The binder covers a largely nonpolar surface on ferrous iron transport protein A from Desulfovibrionaceae. This surface is formed by several strands and neighbouring loops, where phenylalanine, valine and other hydrophobic residues lie alongside a few acidic ones. Nothing here is measured: the structures are computed, and the effect of each substitution is inferred from how a model rates the predicted interface.

Target sequence: MSFRKTLRTVGAGENAFVVAVDAGWKARTRLESLGIIPGVEIDVLNNGGGPLIVSVGEGRIMVERGIAEKVLVA

Starting design, a helical minibinder of 83 residues: SKKLRKKRKKALKKAGKEAKKAHKDFESGKISFDENLAAGERFAEAYRKLAGPKVVASKGFLKAVAEAIVEDPDLVDLLIDLD

At the start, the binder's Tyr47, Val65 and Leu79 gather around target Val19, and Tyr47 also hydrogen bonds to its backbone. The binder's third helix reaches target Phe17, Gly39 and Ala74, while its fourth lies against target Phe3, Leu72 and Asp22. Each mutant is made from, and compared with, the working design, meaning the best sequence so far.

The first mutant has arginine in place of Gly60, a third-helix residue that only grazes target Phe17. Predicted affinity is much higher, and this becomes the working design. Arg60 lies against Phe17 and forms a salt bridge with target Glu41. Arginine probably suits the spot because its long stem can cover an aromatic ring while its positive tip reaches an acid. It also favors a helix more than glycine does.

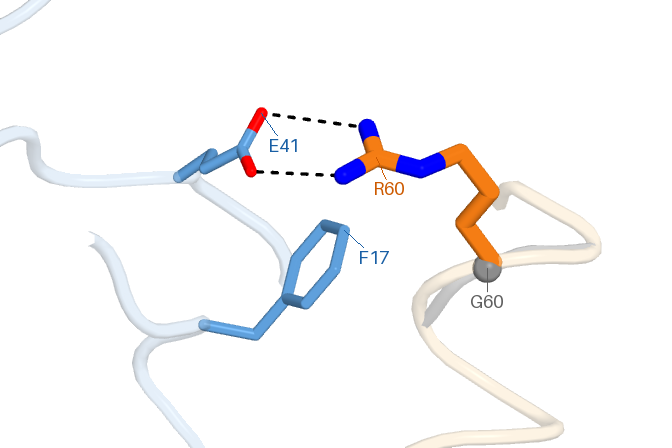
Arginine in place of Gly60 beside target Phe17 and Glu41, with the old residue gray, the new one orange and the target's residues blue. Dashes in these pictures mark polar contacts in a single prediction; the discussion ignores those that don't recur across predictions.

Next door, valine goes in place of Phe61, whose ring rests on target Phe17 and Gly39. The mutant scores far below the working design, so Phe61 stays. The model cannot place this binder with confidence, leaving no new contacts to read. A short, branched valine plausibly fails to fill the space over Gly39, which has no side chain of its own.

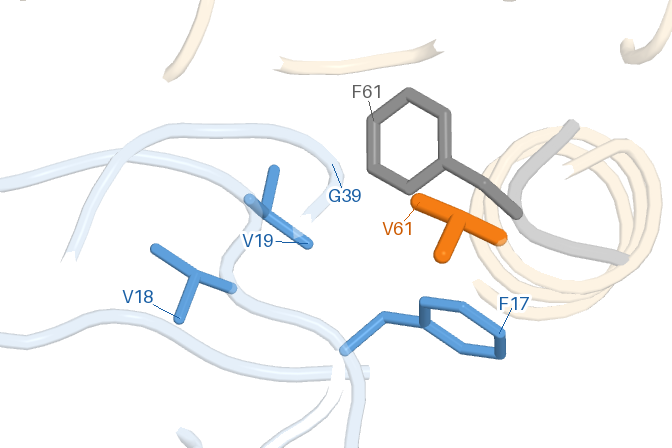
Valine in place of Phe61, laid onto the earlier design's pose, with target Phe17, Val18, Val19 and Gly39.

In the fourth helix, tyrosine is tried in place of Leu75, which touches target Phe3. The modelled interface deteriorates, and leucine is retained. Tyr75 gives up Phe3 for a hydrogen bond to the backbone of target Val73. Elsewhere, binder Val56 gains contacts with target Pro38 and Gly39, and Phe61 with target Val19. The bulkier ring may shift how the binder sits, and the added contacts evidently do not guarantee a better fit.

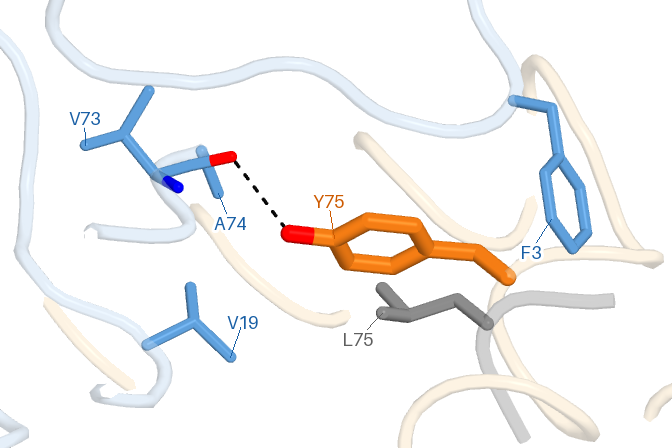
Tyrosine in place of Leu75, with target Phe3, Val19, Val73 and Ala74.

One turn along, histidine stands in place of Leu78, which leans on target Leu72. Predicted affinity is essentially unchanged, and the substitution is not carried forward. His78 still meets Leu72 and adds a hydrogen bond to target Asp22. Binder Val56 gains contacts with target Ile37, Pro38 and Gly39, while Ala64 loses target Ala74. The new hydrogen bond may do little more than replace those its partners would make with water.

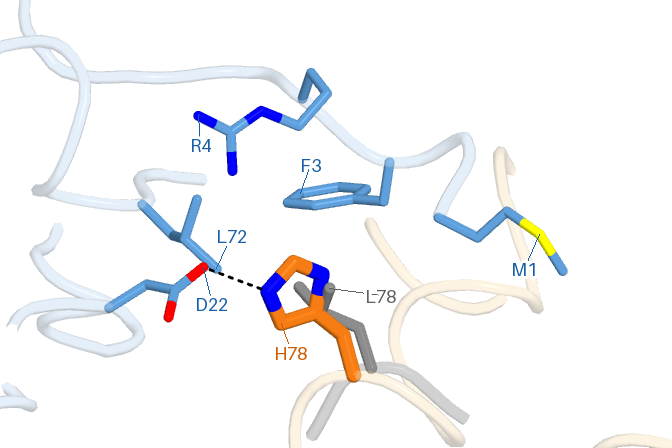
Histidine in place of Leu78, with target Phe3, Arg4, Asp22 and Leu72.

Another mutant puts glycine in place of Leu75, the neighbour of target Phe3. It scores below the working design and is set aside. Gly75 makes no consistent contact with the target. That loss need not be the cause, since glycine's flexible backbone could also loosen the fourth helix.

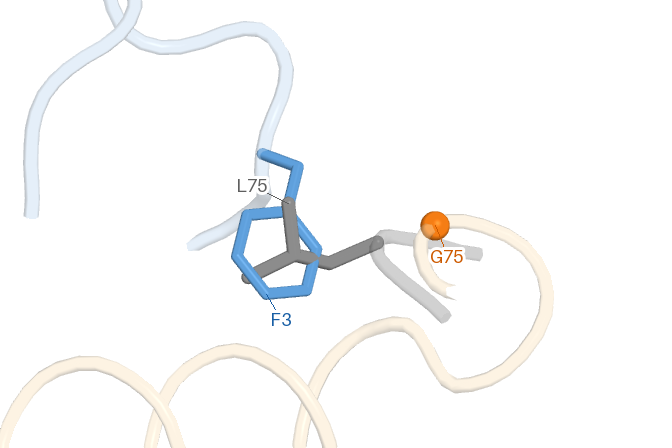
Glycine in place of Leu75, with target Phe3.

Two substitutions now come together: tyrosine in place of Ala64, which sits against target Phe17 and Ala74, and glutamate in place of Leu78, which contacts target Leu72. Predicted affinity is far lower, and neither is kept. No reliable arrangement of the complex emerges. Tyrosine may be too large for the space alanine occupies, and glutamate may be poorly suited to a site near Leu72 and the target's acidic Asp22, but their effects cannot be separated.

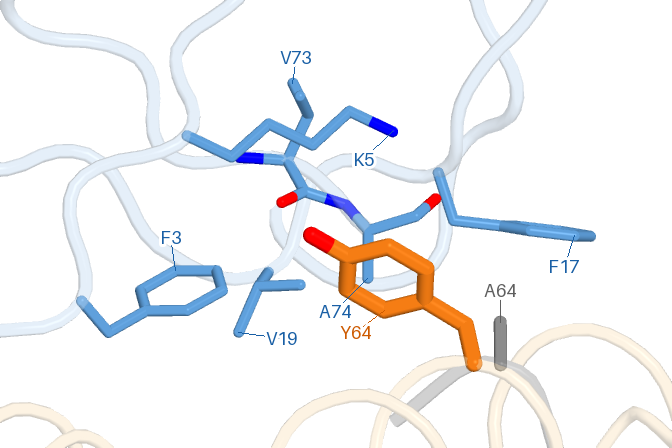
Tyrosine in place of Ala64, laid onto the earlier design's pose, with target residues including Phe17, Val19 and Ala74.

The next pair is arginine in place of Val55, a loop residue touching target Gly39, and leucine in place of Ala68, a third-helix residue that just brushes target Phe3 and Ala74. The modelled interface deteriorates, so the working design stands. Arg55 only skims target Gly35 and Val40, while Leu68 presses on target Val19 and Ala74. Other contacts rearrange. Binder Asp72 trades its hydrogen bond to the backbone of target Phe3 for a salt bridge with target Arg4, and binder Ala64 and Leu78 lose Ala74 and Leu72, respectively. The larger leucine might wedge the helix into a different position, though this mutant does not isolate it.

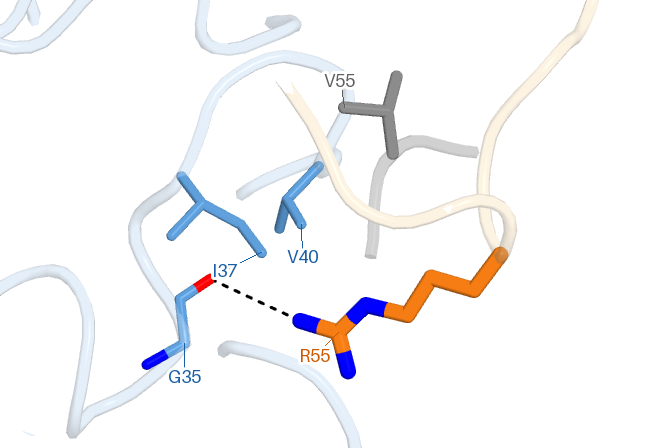
Arginine in place of Val55, with the old binder laid onto the new pose near target Gly35, Ile37 and Val40.

In the loop after the second helix, valine goes in place of Gly52, which has no regular partner on the target. This mutant scores above the working design and replaces it. Val52 settles against target Pro38. The likely benefit is a new nonpolar contact with the proline ring, perhaps helped by a less flexible loop.

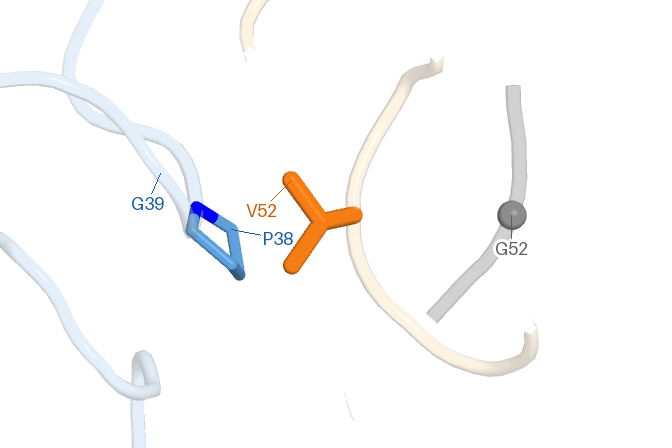
Valine in place of Gly52, with the old binder laid onto the new pose near target Pro38 and Gly39.

Arginine in place of Val55 is now tried alone, in a design where Val55 no longer holds a contact with the target. Predicted affinity is higher, and Arg55 is carried forward. It makes no lasting contact either, so the contacts do not explain the gain. The result casts suspicion on Leu68 in the earlier pair, although the loop has since acquired Val52 and the comparison is imperfect.

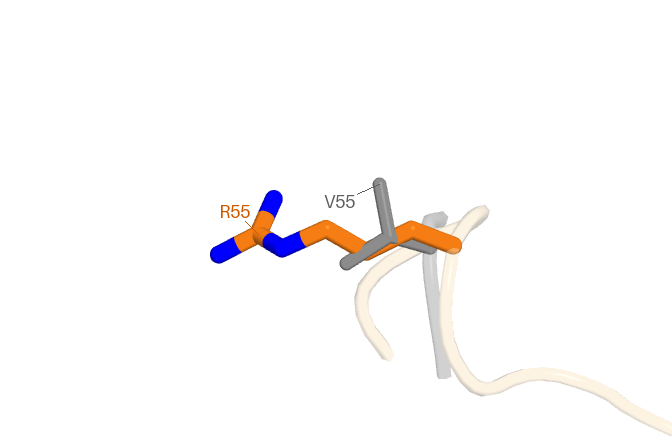
Arginine in place of Val55, with no target residue close enough to be drawn.

Isoleucine then stands in place of Leu78, which lies against target Leu72. The mutant scores about level with the working design, and leucine remains. Ile78 makes only a glancing contact with Leu72. Together with the histidine result, this suggests that the exact shape of the side chain matters little here.

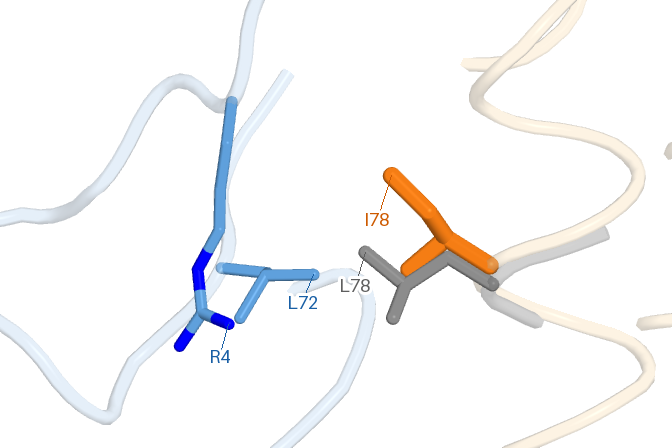
Isoleucine in place of Leu78, with target Arg4 and Leu72.

The following mutant combines leucine in place of Val65, now only lightly touching target Val19 and Ala74, with glutamine in place of Asp83, the binder's terminal residue, which has no steady partner. The modelled interface improves, and both substitutions join the working design. Leu65 reaches from the third helix to pack against Val19, Gln83 remains unengaged, and binder Asp74 loses a contact with target Ser2. Leucine's extra length plausibly closes a gap over Val19, but removing the terminal aspartate's charge could also contribute.

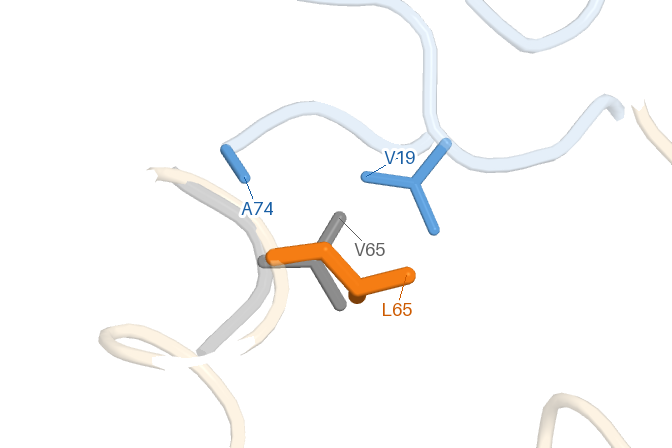
Leucine in place of Val65, with target Val19 and Ala74.

At the same position, glutamine goes in place of Leu65, which rests on target Val19. Predicted affinity is much lower, and Leu65 is kept. Gln65 still touches Val19 and even hydrogen bonds to its backbone, while binder Asp72 gains a salt bridge with target Arg4. Burying a polar amide in nonpolar surroundings probably costs more than those bonds return.

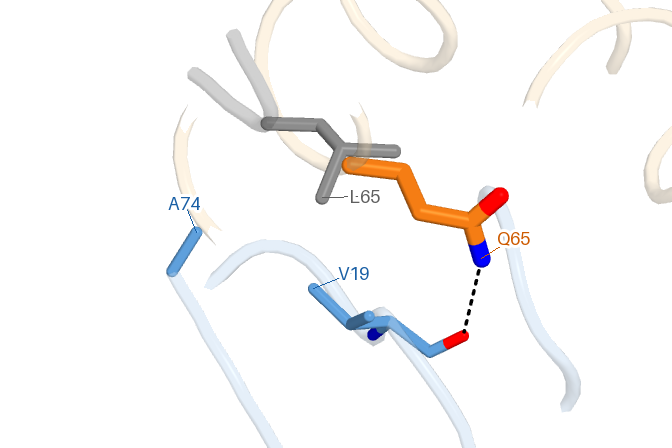
Glutamine in place of Leu65, with target Val19 and Ala74.

Next come phenylalanine in place of Arg60, which contacts target Phe17 and Glu41, and valine in place of Asp72, a loop residue that touches target Phe3 and hydrogen bonds to its backbone. The pair scores far below the working design and is dropped. Phe60 still lies on Phe17 and Val72 on Phe3, but the salt bridge and the hydrogen bond are both gone. Nonpolar contact alone seems insufficient at one or both sites, though the loss cannot be divided between them.

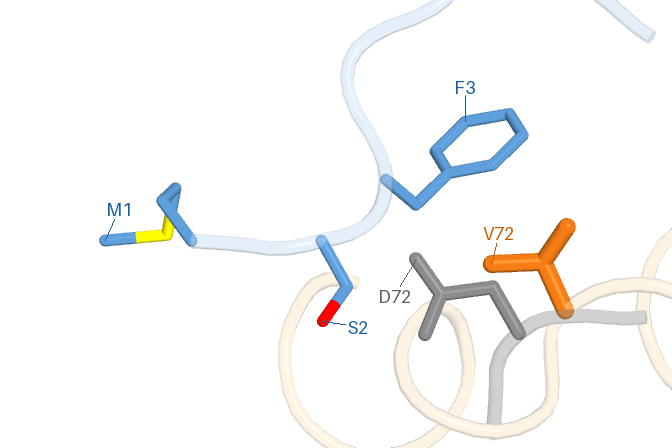
Valine in place of Asp72, with target Met1, Ser2 and Phe3.

Tryptophan is tried in place of Val56, a loop residue lying across target Ile37, Gly39 and Val40. Predicted affinity holds about steady, so valine stays. Trp56 touches the same residues, and binder Leu78 picks up target Arg4. Valine apparently already covers the useful part of this patch, leaving a large ring little to add.

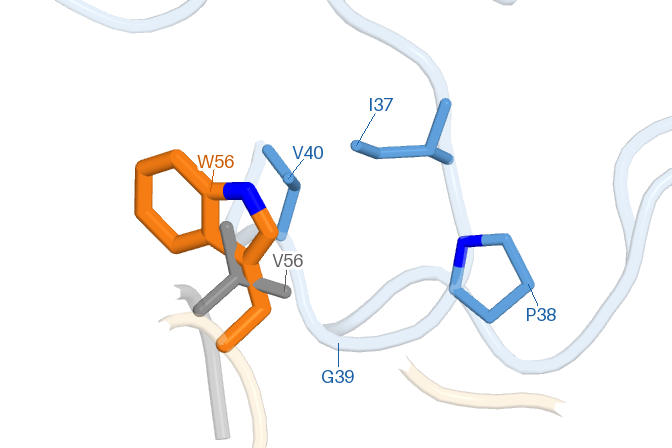
Tryptophan in place of Val56, with target Ile37, Pro38, Gly39 and Val40.

In the second helix, tyrosine goes in place of Ala51, which scarcely reaches target Pro38. The modelled interface is about as good as before, and the substitution is not adopted. Tyr51 also only brushes Pro38, while binder Leu78 again gains target Arg4. The added bulk probably lies mostly outside the interface.

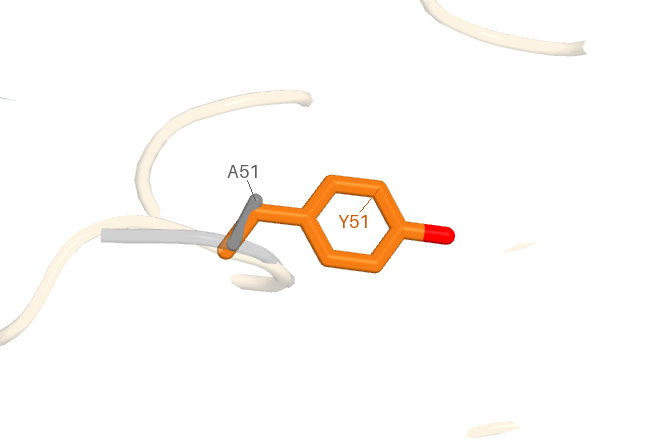
Tyrosine in place of Ala51, with no target residue near enough to be shown.

Back in the fourth helix, valine stands in place of Leu75, which still contacts target Phe3. The mutant scores on a par with the working design, which keeps its leucine. Val75 has no persistent contact with the target, so touching Phe3 from here appears dispensable, at least in this design. The earlier results with tyrosine and glycine may therefore owe more to excess bulk and helix flexibility than to that lost contact.

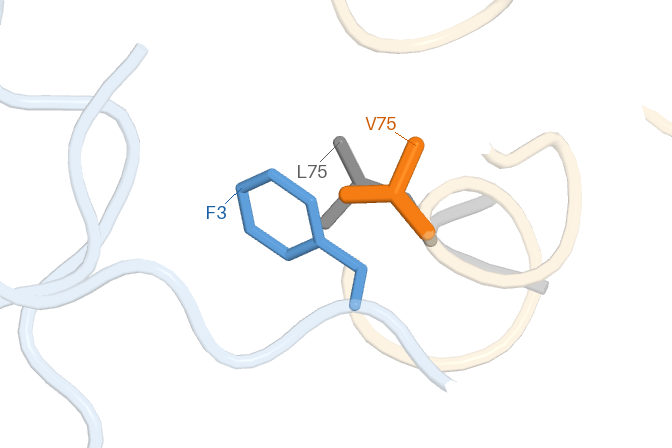
Valine in place of Leu75, with target Phe3.

The best design of the series has valine in place of Gly52, arginine in place of both Val55 and Gly60, leucine in place of Val65 and glutamine in place of Asp83. Its predicted affinity is far higher than that of the start, and its interface is modelled with confidence.

Final sequence: SKKLRKKRKKALKKAGKEAKKAHKDFESGKISFDENLAAGERFAEAYRKLAVPKRVASKRFLKALAEAIVEDPDLVDLLIDLQ

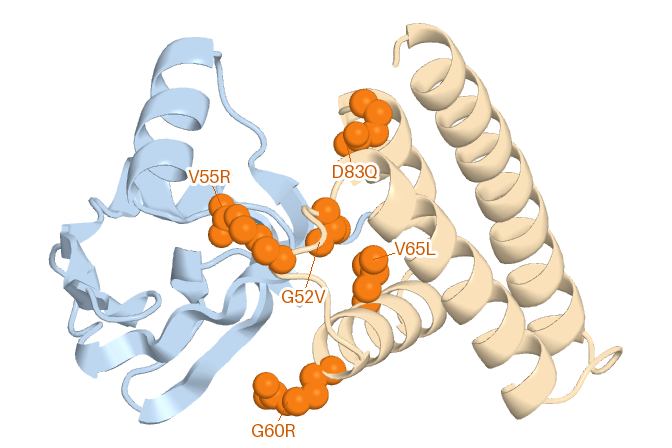
The whole final complex, with the target pale blue, the binder pale orange and the side chains that differ from the start as orange spheres.

Against this target, the predictions favor a close-fitting nonpolar centre over Phe17, Val19 and Gly39. The binder supplies it with a large aromatic ring at position 61, leucines at 65 and 79, and Tyr47, which also bonds to the target's backbone. Small residues at 64 and 68 are the safer choice, although larger ones are tested only in pairs. In the binder's loop, valine is enough at 52 and 56 to cover the target from Ile37 to Val40, and arginine is favored at 55 alongside Val52 for reasons the contacts do not reveal.

Around that centre, the predictions favor keeping the binder's polar links: Arg60, which both covers target Phe17 and pairs with Glu41, and Asp72, which bonds to the backbone of target Phe3. The fourth helix is more forgiving, accepting leucine or valine at 75 and leucine, isoleucine or histidine at 78. The changes to avoid are shrinking Phe61 to valine, burying a polar side chain at 65, putting glycine or tyrosine at 75, and replacing both polar links with hydrophobic residues.